# Substitutions in a minibinder against a BON domain-containing protein

The target was a BON domain-containing protein from Rhodobacterales.

Target sequence: MASWERSNHPSVVGRAHILDALRQLKPPASLSVTQITVEGKAATITGRLTRDGHGLFLFCQILRFTTPERSQIAQIISVEQKER

Starting minibinder: SNSFKELFKNANLQDAGILFRLLIWILYPIAKKKASKEKSEKLDKIFAKFEKAFEGEDEEEIEELFEELKELIEEIAEENGIDKEIIEAIFFNN

This is the structural model for those sequences.
């Protein structure tokens, strides 16, 4: 059973529910990637993004997989932090 | 390798859909604002075709669309100075 955890949002559990929530996700106004790392059971994407009227944020997307082959997502963790 | 395509290649179909939505979330703000009107329309069409291909579980079409997306993003990047590191990280192994 896969889950999607975001700060200030309820957890989303189940692949169908995660897809549904992701389809409603608004893209940022701009985005730049600092690093992508894929190793073992994890993949991480980090960088900066902007949202209209809200400024600049650091972001991190963490994908955790059930196996080292990374054939199944176990968890997605999404963090955004406003940058001062 | 540190490629988002590598994650996509190994995923089952539902997980590929999840990864595709994350891909849109990353690529759209980078490419859409920089693309010409013609290429912006092509980008929208490719994303719409991806959605249909996932609904139909058409793995061959999904692979073809990924290559089309890669090619279009490379063209947009070439024309506009978009950060090639992001493109390479998504589509190529380093």
């Amino acid at each position: 059973m896969a889950s999607w955890e975001r700060s200030n949002h309820p957890s989303v559990v189940g692949r169908a529910h995660i897809l549904d929530a992701l389809r409603q996700l608004k893209p940022p106004a701009s985005l730049s990637v600092t690093q992508i790392t894929v190793e073992g059971k994890a993949a991480t994407i980090t960088g900066r993004l902007t949202r209209d009227g809200h400024g600049l944020f650091l972001f991190c997307q963490i994908l955790r997989f059930t196996t080292p082959e990374r054939s199944q997502i176990a968890q997605i963790i999404s963090v955004e932090q406003k940058e001062r | 390798s540190n490629s988002f395509k590598e994650l996509f290649k190994n995923a089952n179909l539902q997980d590929a859909g999840i990864l595709f939505r994350l891909l849109i979330w990353i690529l759209y703000p980078i490419a859409k604002k920089k693309a010409s009107k013609e290429k912006s329309e092509k980008l929208d069409k490719i994303f719409a075709k991806f959605e249909k291909a996932f609904e139909g579980e058409d793995e061959e079409e999904i692979e073809e669309l990924f290559e089309e997306l890669k090619e279009l993003i490379e063209e947009i990047a070439e024309e506009n100075g978009i950060d090639k590191e992001i493109i390479e990280a998504i589509f190529f192994n380093n």

Nothing was measured in the laboratory: all structures and outcomes described here are computed predictions.

## Round 1: F4L and E51D

F4L with E51D scored about level with the starting design. In binder helix 1, Phe4 had rested against target Ile45, and leucine reached both Ile45 and Ile36, suggesting that an aliphatic side chain could also serve this hydrophobic patch. In helix 3, the shorter Asp51 lost the marginal contact of Glu51 with target Arg23. The starting design remained the current lead.

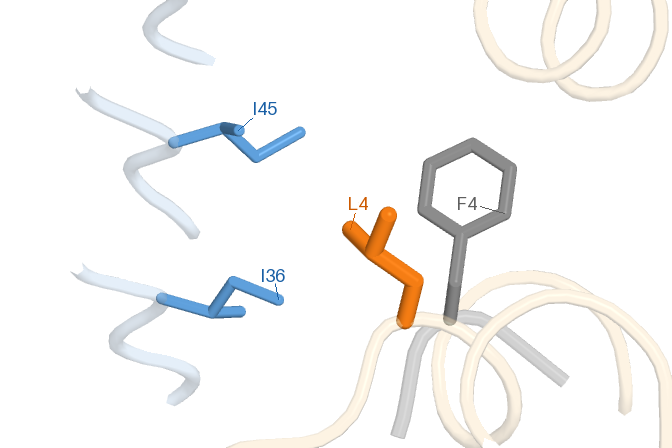
F4L beside target Ile36 and Ile45, with the old side chain in gray, the new one in orange and target residues in blue. Only one of the repeated predictions is pictured each time, with dashes for its possible hydrogen bonds; the text follows the consensus of the predictions, so the two can differ.

## Round 2: W25F and P29V

The helix 2 substitutions W25F and P29V were inferior by the score and were not kept. Binder Trp25 had lain against target Leu25, Pro28, Leu31, Leu49 and Phe59, and binder Pro29 against target Pro28, Ser30 and Leu31. The variant could not be placed reliably on the target. Phenylalanine may have been too small for this broad hydrophobic site, although its effect was not separated from that of valine.

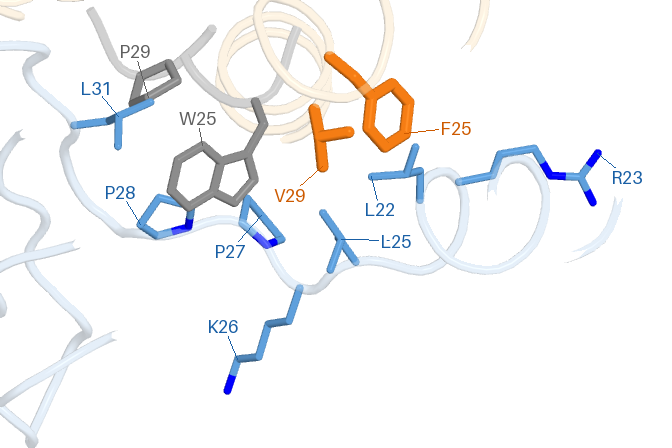
W25F and P29V with target Leu25, Pro27, Pro28, Leu31 and neighbouring residues.

## Round 3: I18L and P29A

By the score, I18L with P29A was far inferior to the current lead. Binder Ile18, in helix 2, had nestled among target Arg15, Ile18, Leu19, Leu22 and Ile73. No dependable complex was predicted for the variant. The different branching of leucine may have fitted this site poorly, or alanine may have failed to replace the packing of the proline ring.

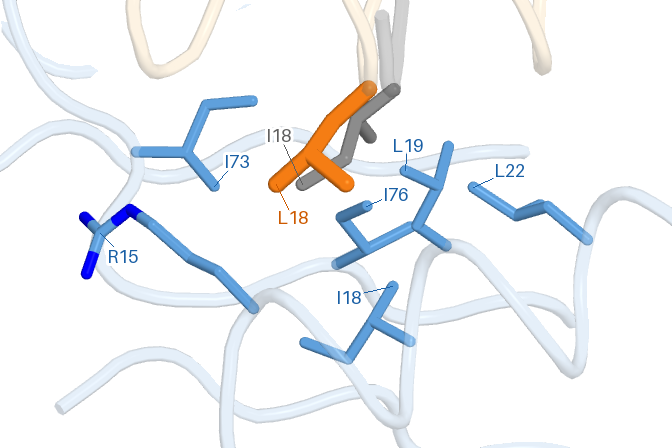
I18L among target Arg15, Ile18, Leu19, Leu22, Ile73 and Ile76.

## Round 4: L22N, Y28F and K33W

Combining L22N, Y28F and K33W in helix 2 gave a far inferior score and an uncertain placement. Binder Leu22 had grazed target Leu22 and Leu63, binder Tyr28 had leaned on target Pro27, and binder Lys33 had made no lasting contact. A polar asparagine facing leucines was a plausible liability, but the lost hydroxyl or added tryptophan could also have mattered.

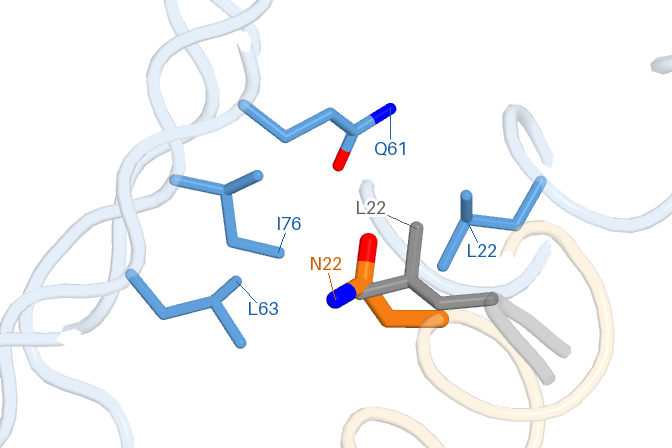
L22N near target Leu22, Gln61, Leu63 and Ile76.

## Round 5: N12Y and P29K

The variant carrying N12Y and P29K was far inferior by the score. Asn12, in a binder loop, had only brushed target Ser71 and Gln72, and the new contacts could not be assigned with confidence. Lysine would have brought a long, charged side chain toward target Pro28 and Leu31. Valine, alanine and lysine at binder position 29 had each accompanied a decline, which suggested a preference for proline, though none was tested alone.

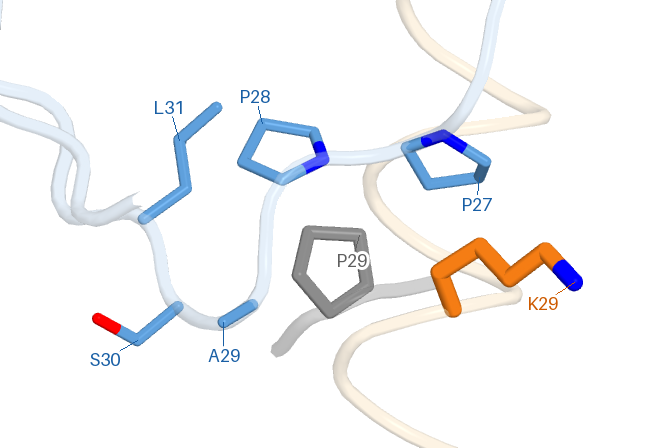
P29K, overlaid on the earlier design's pose, beside target residues Pro27 to Leu31.

## Round 6: Q14E and D15Y

Q14E with D15Y proved superior by the score and became the current lead. In binder helix 2, Gln14 had packed against target Arg15, whereas Glu14 hydrogen-bonded to it through the binder backbone. Tyr15 kept the packing of Asp15 against target Gln72 and Ile73 but gave up a salt bridge to Arg15 and a hydrogen bond to the Ile73 backbone. Binder Asn10 also lost its hydrogen bond to the backbone of target Glu69. These contacts did not readily explain the gain.

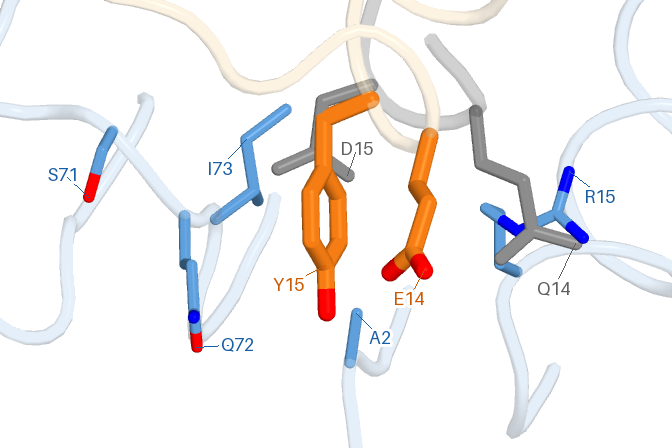
Q14E and D15Y with target Arg15, Ser71, Gln72 and Ile73.

## Round 7: A11Q and E51P

A11Q and E51P together scored as far inferior to the current lead. Binder Ala11 had sat in a loop at the fringe of target Arg70 and Ser71, and binder Glu51 at the fringe of target Arg23. The variant had no trustworthy docked arrangement. Proline, which lacks a backbone amide hydrogen, may have disrupted helix 3, or glutamine may have crowded the loop.

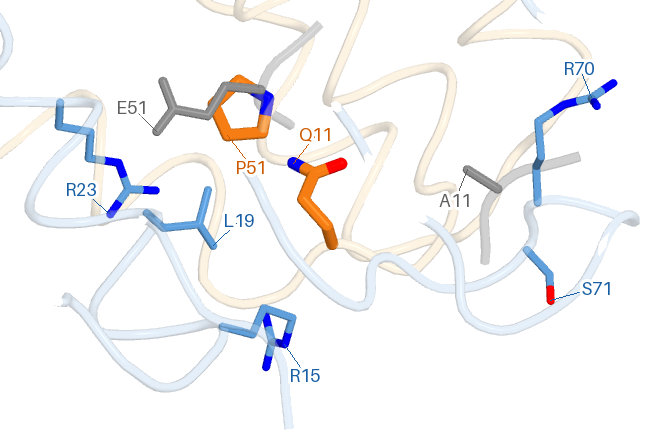
A11Q and E51P, overlaid on the earlier design's pose, with target Arg23, Arg70, Ser71 and nearby residues.

## Round 8: E6R and Y15Q

With E6R and Y15Q, the design was far inferior by the score, and its position on the target was unresolved. Glu6 in binder helix 1 had formed a salt bridge with target Arg70, so arginine probably replaced attraction with repulsion. Glutamine also removed the aromatic ring that had covered target Gln72 and Ile73. Either change could have been responsible.

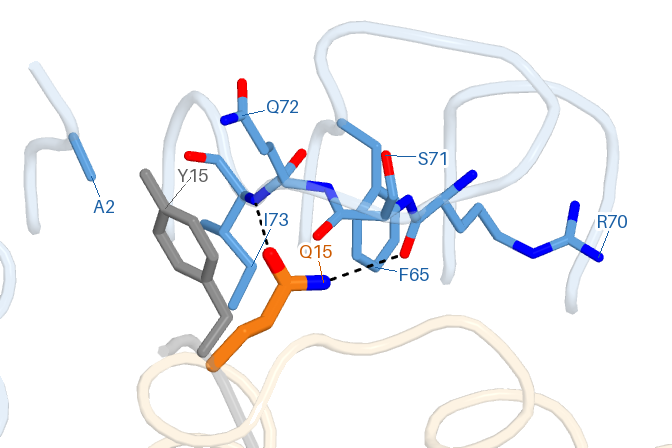
Y15Q near target Phe65, Arg70, Ser71, Gln72 and Ile73.

## Round 9: E59D and A89E

The pair E59D and A89E was inferior by the score. Binder position 59, in helix 4, made no stable target contact with either side chain. In helix 5, Ala89 had touched target Val33 and Ile36, and Glu89 lost both, consistent with a charge being unsuited to this nonpolar strand surface. Binder Asn10 regained its hydrogen bond to target Glu69, but the current lead stood.

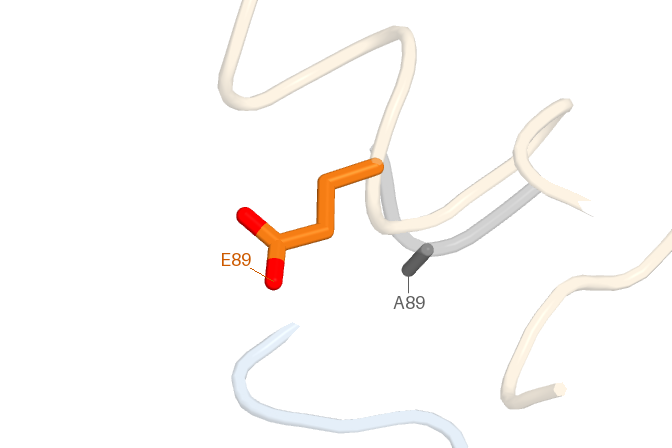
A89E, with the old binder overlaid on the new pose and no target residue near enough to draw.

## Round 10: E85K, I86F and A89L

E85K, I86F and A89L in helix 5 were superior by the score, and all were carried forward. Binder Phe86 reached target Leu31 as well as Val33, which isoleucine had already contacted. Binder Leu89 added target Thr34 to Val33 and Ile36, while binder Lys85 lost the faint contact of glutamate with Val33. Elsewhere, binder Ile26 gained packing against target Leu31. Fuller hydrophobic coverage of the strand was the likely benefit, although no substitution was isolated.

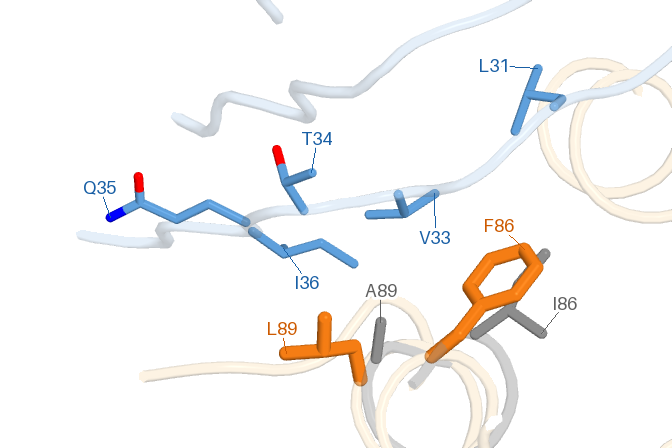
I86F and A89L against target Leu31, Val33, Thr34, Gln35 and Ile36.

## Round 11: F50M and F54L

F50M with F54L was far superior by the score and became the current lead. Neither helix 3 position engaged the target steadily before or after, and binder Glu51 lost a salt bridge with target Arg23. The contacts therefore did not account for the result. Smaller, more flexible hydrophobic side chains may have improved the binder's internal packing.

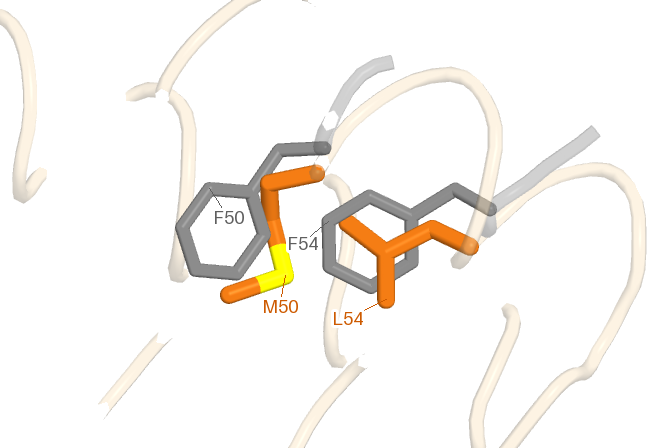
F50M and F54L, with no target residue close enough to show.

## Round 12: N10A and Y15D

N10A and the reversion Y15D gave a superior score, and both were retained. In binder helix 1, Ala10 packed against target Arg70, which asparagine had only skimmed. Binder Asp15 lost the contact of tyrosine with target Gln72 but restored the Arg15 salt bridge and the hydrogen bond to the Ile73 backbone. Binder Asn12 exchanged packing on target Ser71 for a hydrogen bond to its backbone, and binder Glu6 reached target Val38. Since swaps in both directions at position 15 accompanied gains, the partner substitutions or the changed background may have been decisive.

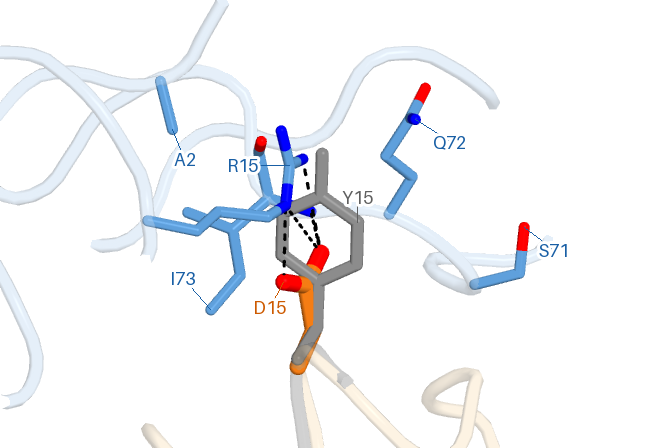
Y15D with target Arg15, Ser71, Gln72 and Ile73.

## Round 13: L7E and F86R

Introducing L7E and F86R made the design far inferior by the score. Leu7 in binder helix 1 had occupied a patch formed by target Val38, Ala43 and Phe65, whereas glutamate made only glancing contacts. Binder Arg86 kept none of the packing of phenylalanine on target Leu31, Ser32 and Val33. The binder shifted, bringing its Phe8 onto target Ala43 and Phe65 and breaking the salt bridge between its Glu6 and target Arg70. Both substitutions put charge on largely nonpolar surfaces, the probable cause of the decline.

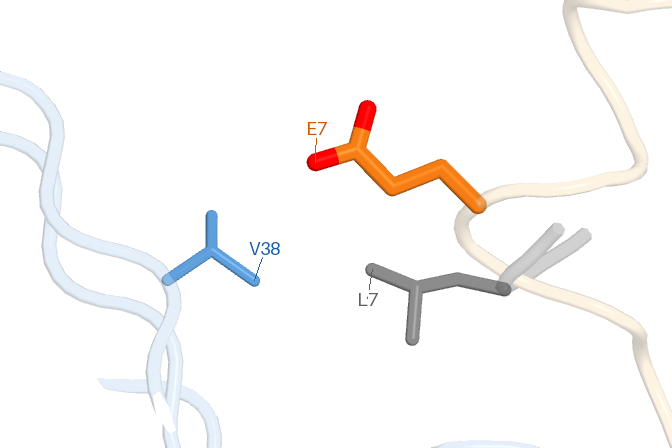
L7E near target Val38, with the old binder overlaid on the new pose.

## Round 14: D15Q and I18M

The score placed D15Q with I18M as far inferior, and no reliable binding geometry emerged. Neutral glutamine could not have reproduced the salt bridge from binder Asp15 to target Arg15. Methionine replaced the branched isoleucine that had fitted against target Arg15, Ile18, Leu22 and Ile73. As with leucine earlier, hydrophobicity without the same shape may have been insufficient, though neither was tried alone.

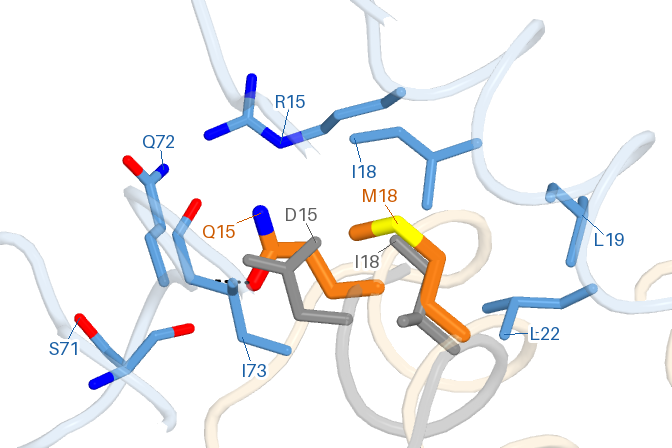
D15Q and I18M among target Arg15, Ile18, Leu22, Gln72 and Ile73.

## Round 15: L22A and Y28R

L22A and Y28R in helix 2 were far inferior by the score, leaving the arrangement of the complex in doubt. In the current lead, binder Leu22 lay against target Gln61 and binder Tyr28 against target Pro27. Alanine may have left a gap, and arginine may have been a poor replacement for an aromatic ring against proline.

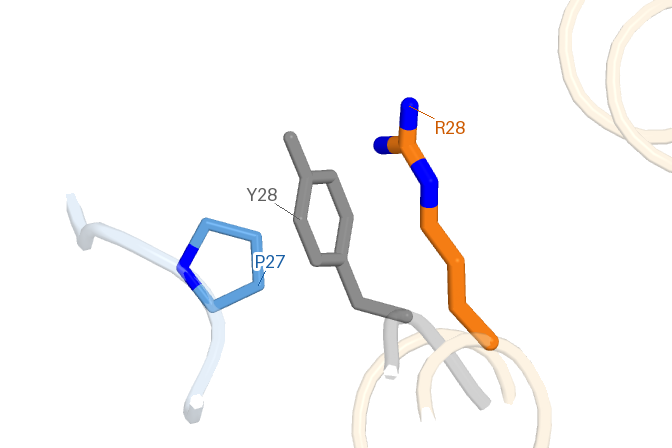
Y28R beside target Pro27.

## Round 16: I62L and K70G

I62L with K70G left the score essentially unchanged and was not adopted. Both positions lay in binder helix 4 and had no persistent target contact in either design. Binder Leu19 lost its packing against target Leu63 without evident cost.

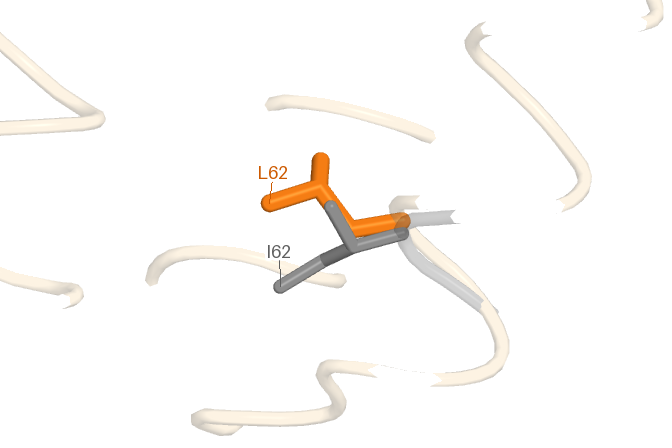
I62L, with no target residue within drawing distance.

## Final design and predicted preferences

The best design came from round 12 and was far superior to the start by the score, with a confidently predicted interface. It carried N10A, Q14E, F50M, F54L, E85K, I86F and A89L.

Final sequence: SNSFKELFKAANLEDAGILFRLLIWILYPIAKKKASKEKSEKLDKIFAKMEKALEGEDEEEIEELFEELKELIEEIAEENGIDKKFIELIFFNN

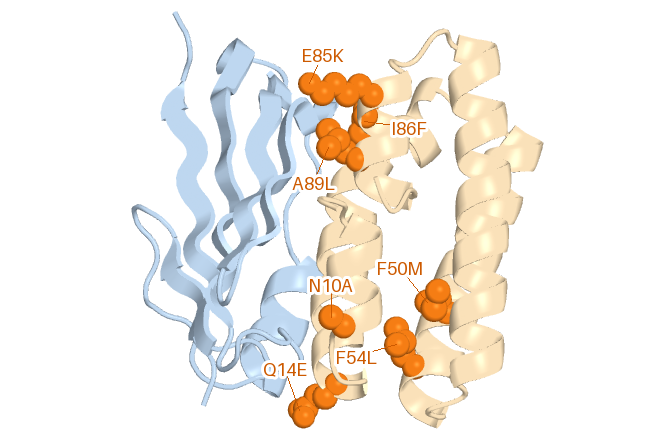
The final complex, with the target in pale blue, the binder in pale orange and side chains that differ from the start as orange spheres.

The predictions favored a hydrophobic face on binder helix 2: branched Ile18 between the target helix and target Ile73, large Trp25 against target Leu25, Leu31, Leu49 and Phe59, and Tyr28 and Pro29 along the target's Pro27–Pro28 loop. On the flanks, they favored binder Leu7 on target Val38, Ala43 and Phe65, and bulky nonpolar residues at binder positions 86 and 89 along the target strand from Leu31 to Ile36. Acidic binder residues 6 and 15 paired with target Arg70 and Arg15, although tyrosine was also accommodated at 15. Away from the interface, binder Met50 and Leu54 were favored as a pair.

Because substitutions came in groups, the individual liabilities remained inferences. The predictions disfavored binders with charge at positions 7, 86 or 89, arginine at 6 or 28, glutamine at 15, a small or polar residue at 22, proline within helix 3, or replacements for Ile18, Trp25 or Pro29.